# Mutating a minibinder against a Cytophagales PH domain-containing protein

The starting design was a helical minibinder of 84 residues, lying across the strands and an adjoining loop of a PH domain-containing protein from Cytophagales. All structures and binding effects described here were computed, and none was measured.

Target sequence, possibly one domain of the protein: MNQTYTYIFEFRGGTYVSQVLATGLNESVNEWLKVISAQSSEIYQLGATTIKEIEKHLEQPKNREPVLLNNLQNVWFIDIHTKQGLGLVHIVQTVSA

Starting binder: SNFEENLPLSDEDLNELFDRLVNDPAYAKPGAKAIVRYYKQAGATKEEFLEHAASIMKERFTDPDEKARAAEALKLLEEVWDEE

Backbone model:
């Protein structure tokens, strides 16, 4: 059963929004990496080096664990550390009525 | 340990994480986890971490209400360090 997850990625003054389909929250991180990697040079002004650094950061299991924001439902946070700066990822499960 | 050499974020970026931790209730525990993981990956000991965090908080949060929240945030950082 697939669910929609909305990813809001803030990096170096830019905001990049995308949606992915996944069976769960943790799988959605992998799907998001595919999206950002596929569109990085054309839409997000992210070079191959920056994408590689993001992927390397998220290889460590603790770094890819989304953290539920306090007192919110279906809103999670991941911080990403690269040589070019801090990336902030907010994840929202998009619920159909 | 030379943990500071392994801190890739600029002061400005690190300060943003501390601002969220101290001033945004949604980021209390999630912000603490992000900061703790950052320092652990840099190789800091618990004592080095808490000293560095306290120094940032003392310099950055000067209003009385901010100081109170910063004190609570420091307790949370220590608790999360032990959990992570």
């Amino acid at each position: 059963m697939n669910q929609t997850y909305t990813y809001i990625f803030e990096f170096r003054g830019g905001t990049y929004v995308s949606q992915v389909l996944a069976t769960g929250l943790n799988e959605s991180v992998n799907e998001w990496l595919k999206v950002i990697s596929a569109q990085s040079s054309e839409i997000y002004q992210l070079g191959a080096t920056t994408i590689k650094e993001i992927e390397k950061h998220l290889e460590q299991p603790k770094n890819r664990e989304p953290v539920l924001l306090n007192n919110l439902q279906n809103v999670w946070f991941i911080d990403i550390h690269t040589k070019q700066g801090l990336g902030l990822v907010h994840i929202v499960q998009t619920v159909s009525a | 340990s030379n943990f500071e050499e392994n801190l890739p974020l600029s002061d400005e970026d690190l300060n943003e994480l501390f601002d969220r931790l101290v001033n945004d209730p949604a980021y209390a525990k999630p912000g603490a986890k992000a900061i703790v993981r950052y320092y652990k990956q840099a190789g800091a000991t618990k004592e080095e971490f808490l000293e560095h965090a306290a120094s940032i908080m003392k310099e950055r949060f000067t209003d009385p209400d901010e100081k109170a929240r910063a004190a609570e945030a420091l307790k949370l950082l220590e608790e999360v360090w032990d959990e992570e």

Target residues are labelled as such throughout, and all others belong to the binder. Leu9, Asp13 and Leu17 gathered around target Leu86. In the loop after helix 1, the backbones of Pro25 and Ala26 hydrogen-bonded to target Asn70, while Tyr27 rested against target Leu69, Phe77 and His90. Helix 2 set Pro30 and Lys33 against target Val67, Ala34 against target Asp79 and Tyr38 against target His81, with Arg37 and Gln41 adding hydrogen bonds.

Each step mutated the running best, initially this design, and was compared with it.

## Step 1: p.Leu17Phe and p.Glu84Leu

The pair p.Leu17Phe and p.Glu84Leu was far inferior by the score and was dropped. Leu17, in helix 1, had packed against target Leu86, and the backbone of the terminal Glu84 had hydrogen-bonded to target Lys62. The variant could not be placed reliably on the target. A phenyl ring may have crowded the strand surface, but the two effects could not be separated.

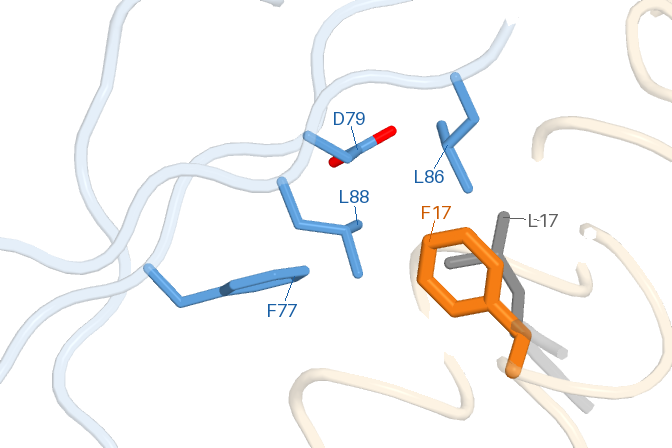
Close-up of p.Leu17Phe, with the old side chain in gray, the new one in orange, and target Phe77, Asp79, Leu86 and Leu88 in blue. Throughout, dashed lines are the polar contacts of just the one model drawn; the description keeps to bonds found in a majority of the models.

## Step 2: p.Tyr27Arg

With p.Tyr27Arg, the design was predicted to bind far more weakly, so tyrosine stayed. Its ring had covered target Leu69, Phe77 and His90, and it had hydrogen-bonded to that histidine. Arginine yielded no dependable pose, probably because a flexible, charged chain is a poor match for this largely nonpolar patch.

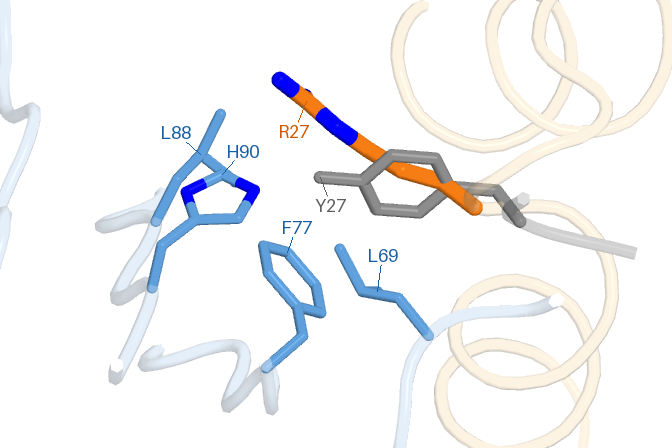
The mutation p.Tyr27Arg beside target Leu69, Phe77, Leu88 and His90.

## Step 3: p.Arg20Asp

The mutation p.Arg20Asp was far inferior by the score and was discarded. Arg20, in helix 1, had only grazed target Glu10, Leu88 and His90, yet aspartate left the binder's placement uncertain. Repulsion between the new carboxylate and target Glu10 is a plausible cause.

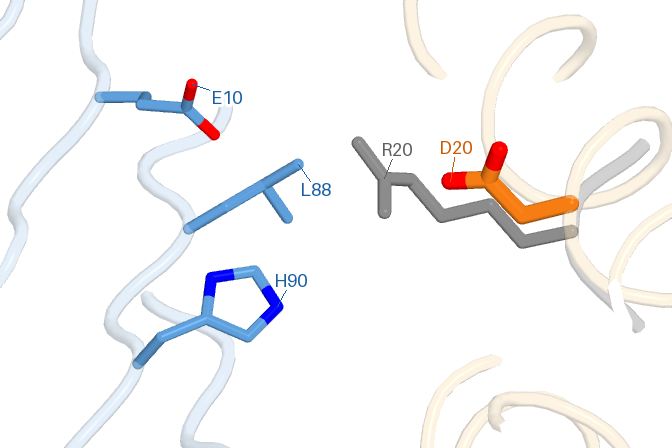
The site of p.Arg20Asp, with target Glu10, Leu88 and His90.

## Step 4: p.Lys29Tyr

The modelled interface improved greatly with p.Lys29Tyr, and this variant became the running best. Lys29, in helix 2, had scarcely reached target Asn70. Tyr29 packed against target Val67, and its backbone hydrogen-bonded to target Asn70 as Pro25 lost its own bond there. Elsewhere, Pro8 met target His81, Lys33 formed a salt bridge with target Glu65, and Arg37 hydrogen-bonded to target Asn63. An uncharged, more hydrophobic residue may have helped helix 2 settle against the target loop.

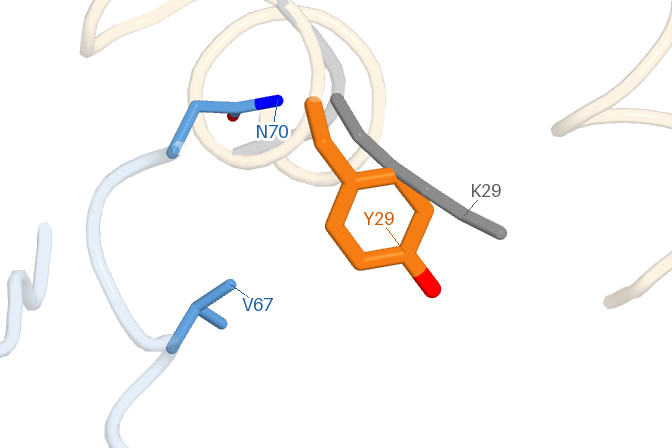
The mutation p.Lys29Tyr next to target Val67 and Asn70.

## Step 5: p.Asp13Phe

Adding p.Asp13Phe to the Tyr29 design made predicted binding much weaker, and it was not kept. Asp13, in helix 1, had hydrogen-bonded to the backbone of target Leu86. Phenylalanine lay against target Arg12 and Leu86 but had no polar group to continue that bond. Despite some new contacts elsewhere, Tyr27 left target Phe77, and the bond to target Asn70 reverted from Tyr29 to Pro25. Aspartate may therefore have held the binder in register.

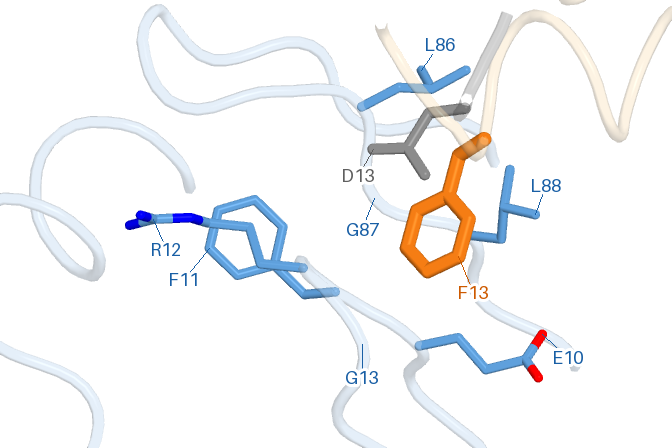
The mutation p.Asp13Phe near target Arg12, Leu86 and Leu88, with the old binder superimposed on the new pose.

## Step 6: p.Arg20Trp and p.Ala26Ile

Together, p.Arg20Trp and p.Ala26Ile made the modelled interface deteriorate sharply, and neither was retained. Arg20 had rested on target Leu88 in the running best, and tryptophan also reached target Phe77. In the loop, Ile26 preserved alanine's contacts with target Leu69 and Asn70. The backbone bond to target Asn70 again passed from Tyr29 to Pro25, suggesting that added bulk at either site had shifted the binder.

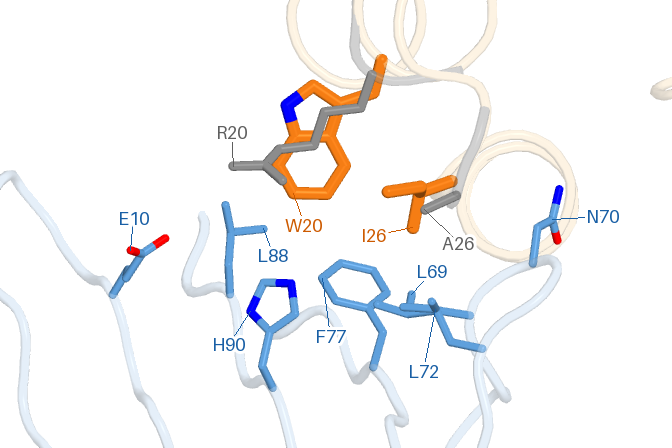
The mutations p.Arg20Trp and p.Ala26Ile among target Leu69, Asn70, Phe77 and Leu88.

## Step 7: p.Leu17Ala and p.Tyr38Leu

The variant carrying p.Leu17Ala and p.Tyr38Leu was predicted to bind far more weakly and was set aside. Leu17 had touched target Leu86, while Tyr38, in helix 2, had lain over target Asp79 and His81 and hydrogen-bonded to the aspartate. No trustworthy pose emerged. Both mutations reduced packing surface and one removed a hydroxyl, so either could have been responsible.

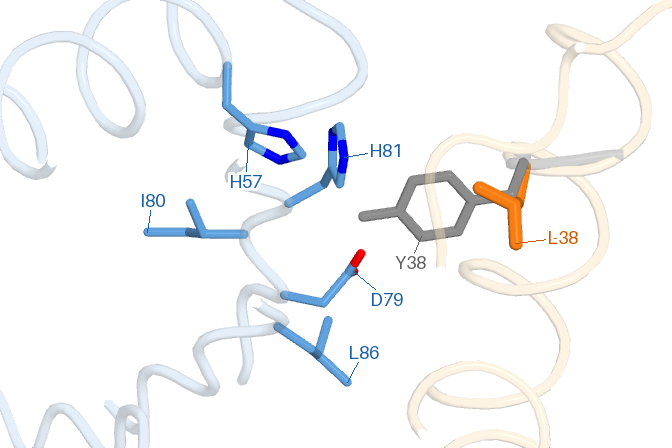
The mutation p.Tyr38Leu near target Asp79, Ile80 and His81, with the variant superimposed on the earlier design's pose.

## Step 8: p.Pro30Ile

By the score, p.Pro30Ile was far inferior, so proline remained. Pro30, early in helix 2, had nestled against target Val67 and Leu69, whereas the isoleucine variant found no convincing placement. The compact ring probably fitted a tight space and may also have shaped the start of the helix.

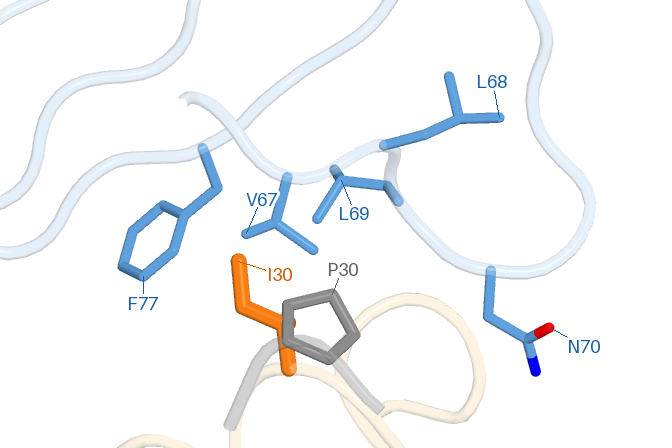
The site of p.Pro30Ile, with target Val67, Leu69, Asn70 and Phe77.

## Step 9: p.Tyr27Leu

The modelled interface deteriorated greatly with p.Tyr27Leu, which was dropped. Leucine still touched target Leu69 and Phe77 but lost both the packing and the hydrogen bond with target His90. Arg20 gained a salt bridge to target Glu10, while Lys33 lost its bridge to target Glu65. Taken with the arginine result, this suggested that the site called for tyrosine's ring, its hydroxyl or both.

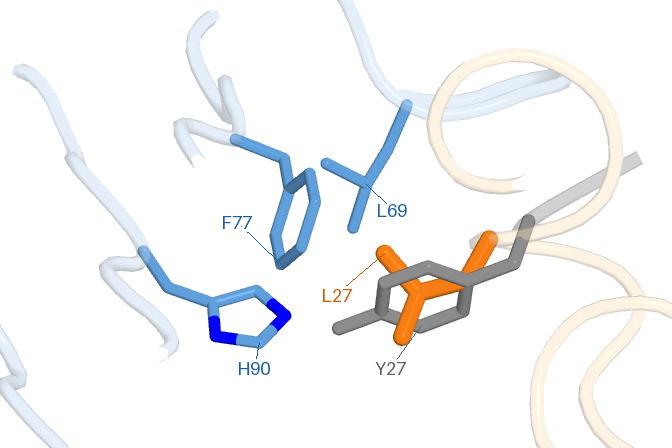
The mutation p.Tyr27Leu beside target Leu69, Phe77 and His90.

## Step 10: p.Tyr29Ile

With p.Tyr29Ile, the design was predicted to bind more tightly and became the running best. Isoleucine kept the backbone bond to target Asn70 and packed against that residue instead of target Val67. Pro30 gained contact with target Phe77, although Lys33 lost its salt bridge to target Glu65. An aromatic ring was evidently unnecessary at position 29, and a smaller hydrophobic group may have allowed a closer fit.

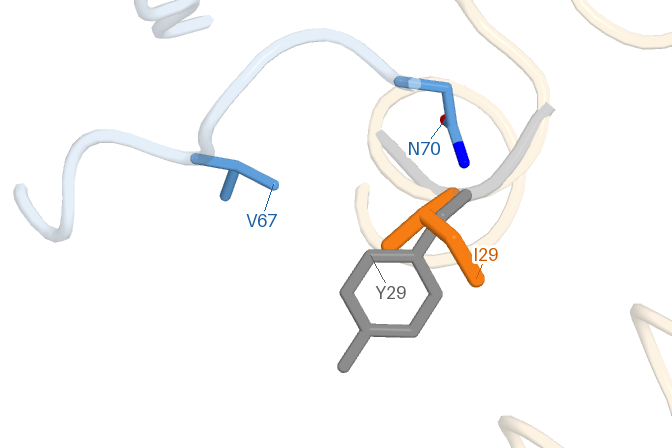
The mutation p.Tyr29Ile next to target Val67 and Asn70.

## Step 11: p.Asn23Leu and p.Trp81Phe

The combination of p.Asn23Leu and p.Trp81Phe was superior by the score, and both were carried forward with Ile29. Neither position 23 in helix 1 nor position 81 in helix 4 touched the target consistently, before or after. Ala26 lost its packing against target Leu69. These contacts did not explain the gain, and neither mutation could be credited alone.

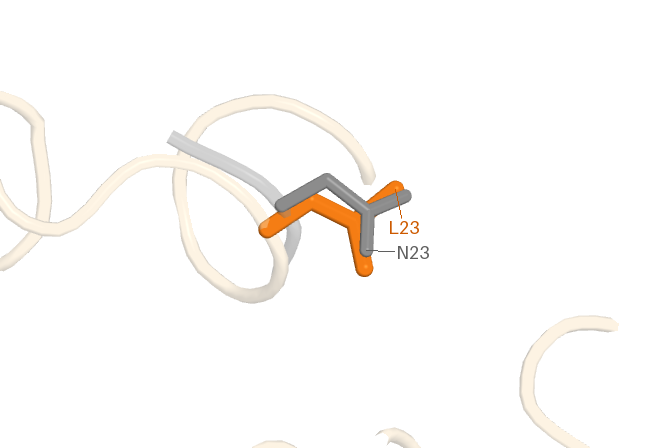
The site of p.Asn23Leu, with no target residue near enough to be drawn.

## Step 12: p.Arg37Leu

The modelled interface deteriorated with p.Arg37Leu, so arginine stayed. From helix 2, Arg37 had lain along target Lys62 and Asn63, hydrogen-bonded to the latter and formed a salt bridge with target Asp79. Leucine kept only the contact with target Lys62, so the missing polar interactions were the likely cost.

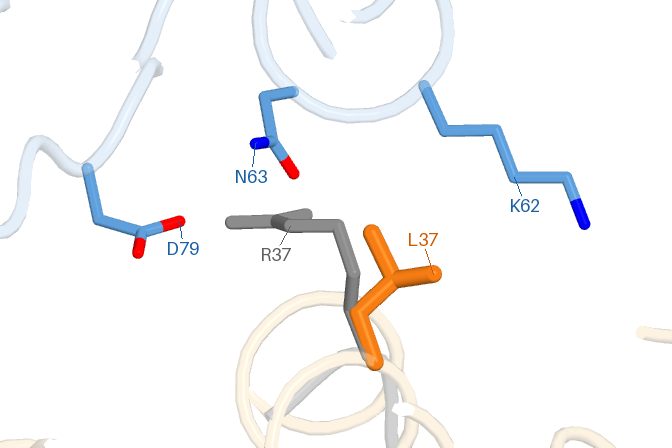
The mutation p.Arg37Leu with target Lys62, Asn63 and Asp79.

## Step 13: p.Arg20Tyr

The p.Arg20Tyr variant was predicted to bind more weakly and was not retained. Tyrosine packed against target Leu88, where arginine had merely brushed target Glu10, Leu88 and His90. The contacts offered no clear reason for the decline, though a rigid ring may have been awkward here.

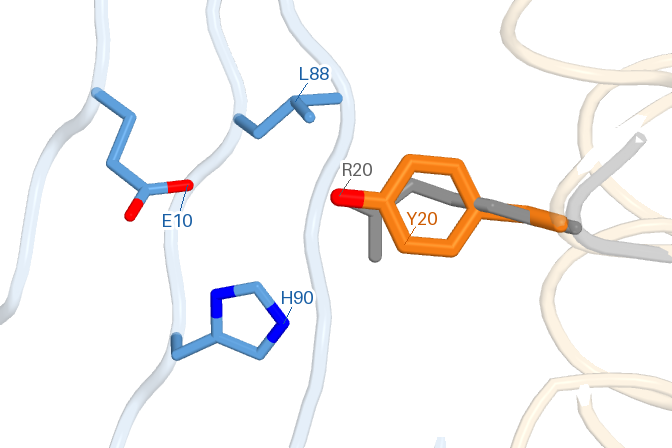
The mutation p.Arg20Tyr near target Glu10, Leu88 and His90.

## Step 14: p.Arg20Leu

By the score, p.Arg20Leu was about level with the running best, which stayed in place. Leucine exchanged arginine's faint contacts for a glancing one with target Phe77, while Asp13 met target Gly85 and Glu16 met target Leu86. A positive charge at position 20 thus appeared dispensable.

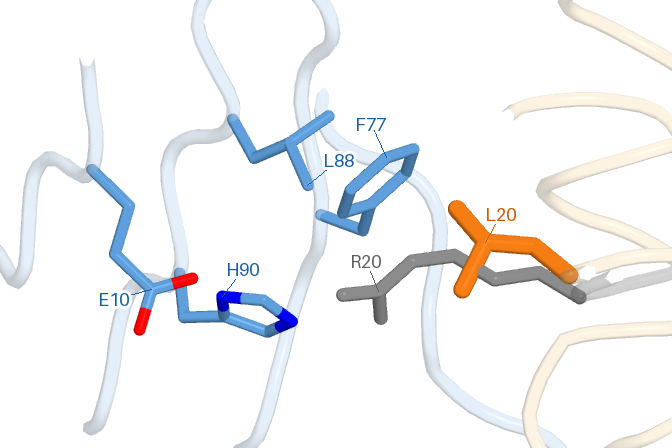
The site of p.Arg20Leu, with target Glu10, Phe77, Leu88 and His90.

## Step 15: p.Glu16Lys

Predicted binding weakened with p.Glu16Lys, and glutamate was kept. Glu16, in helix 1, had lightly touched target Leu86 and Leu88. Lysine made no persistent contact, although Arg20 now packed against target Leu88. The charge reversal may have disturbed Arg20 one helical turn away, but the contacts left the cause unclear.

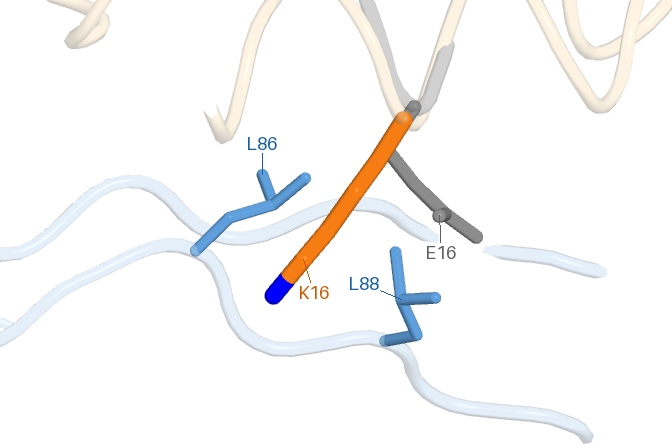
The mutation p.Glu16Lys with target Leu86 and Leu88.

## Step 16: p.Asp13Met and p.Pro30Tyr

The pair p.Asp13Met and p.Pro30Tyr was far inferior by the score and was discarded. Methionine spread over target His81, Gly85 and Leu86 but gave up aspartate's hydrogen bond to the target backbone. Tyr30 kept proline's contacts with target Val67 and Phe77, left target Leu69 and hydrogen-bonded to target Asp79. Meanwhile, Ile29 lost its bond to target Asn70, and Tyr38 its packing against target Asp79. Either larger side chain may have displaced more useful contacts than it added.

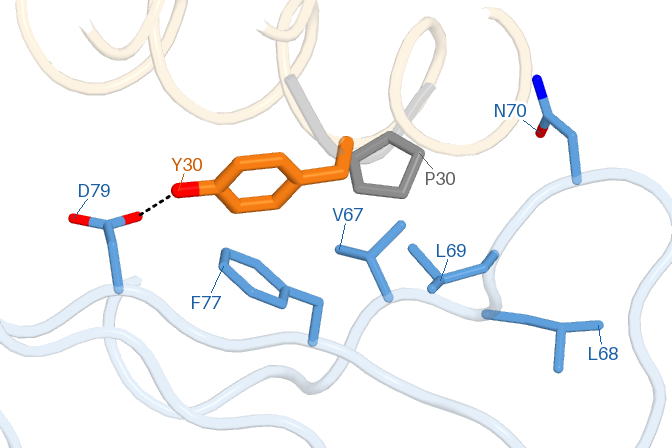
The mutation p.Pro30Tyr among target Val67, Leu69, Phe77 and Asp79.

## Step 17: p.Arg20Lys

Predicted binding was essentially unchanged by p.Arg20Lys, and the running best kept arginine. Of the target residues that arginine had skimmed, lysine grazed only Leu88. One flexible, positively charged chain apparently served as well as another at this margin.

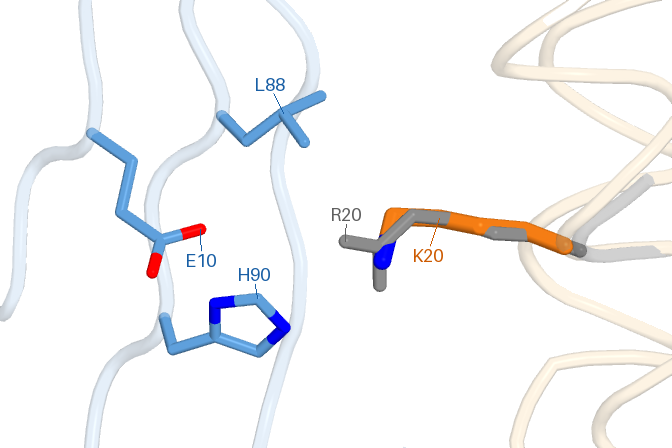
The mutation p.Arg20Lys near target Glu10, Leu88 and His90.

## Step 18: p.Leu9Phe

With p.Leu9Phe, the modelled interface deteriorated sharply, so leucine remained. Leu9, in the loop before helix 1, had rested against target His81. Phenylalanine touched both target His81 and Leu86, and the Pro8 backbone gained a hydrogen bond to that histidine. These added contacts did not account for the loss.

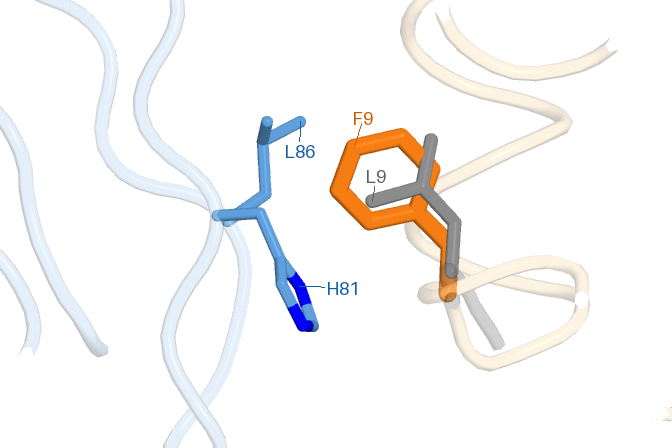
The mutation p.Leu9Phe beside target His81 and Leu86.

## The resulting design: p.Asn23Leu, p.Lys29Ile and p.Trp81Phe

The best design overall came from step 11. It was far superior to the start by the score, and its interface was predicted with confidence.

Final binder: SNFEENLPLSDEDLNELFDRLVLDPAYAIPGAKAIVRYYKQAGATKEEFLEHAASIMKERFTDPDEKARAAEALKLLEEVFDEE

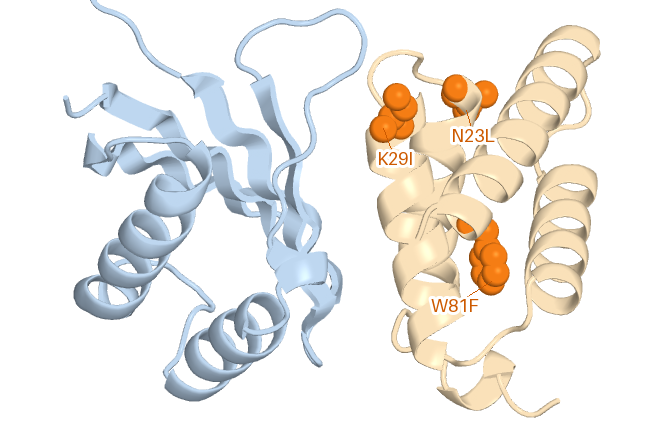
The whole final complex, with the target in pale blue, the binder in pale orange and the side chains that differ from the start as orange spheres.

## What this target wants from a binder

The predictions favored tyrosine at position 27, spanning target Leu69, Phe77 and His90, with the compact Pro30 nearby. At position 29 they favored an uncharged, hydrophobic side chain, isoleucine over tyrosine and both well over lysine. A backbone hydrogen bond from that position to target Asn70 accompanied every improved design.

Around this center, the models favored Asp13 for its bond to the backbone of target Leu86, Arg37 for its polar contacts with target Asn63 and Asp79, and leucine over phenylalanine at position 9. Leu17 and Tyr38 also carried the interface, though they were changed only in paired mutations. Away from the contact surface, Leu23 and Phe81 were favored as a pair.

Position 20 accepted arginine, lysine or leucine, but the predictions disfavored tyrosine and especially aspartate there, as well as lysine at position 16. They also argued against adding bulk merely to touch more of the target: variants with larger residues at positions 9, 13 and 30 could gain contacts and still be predicted to bind far more weakly.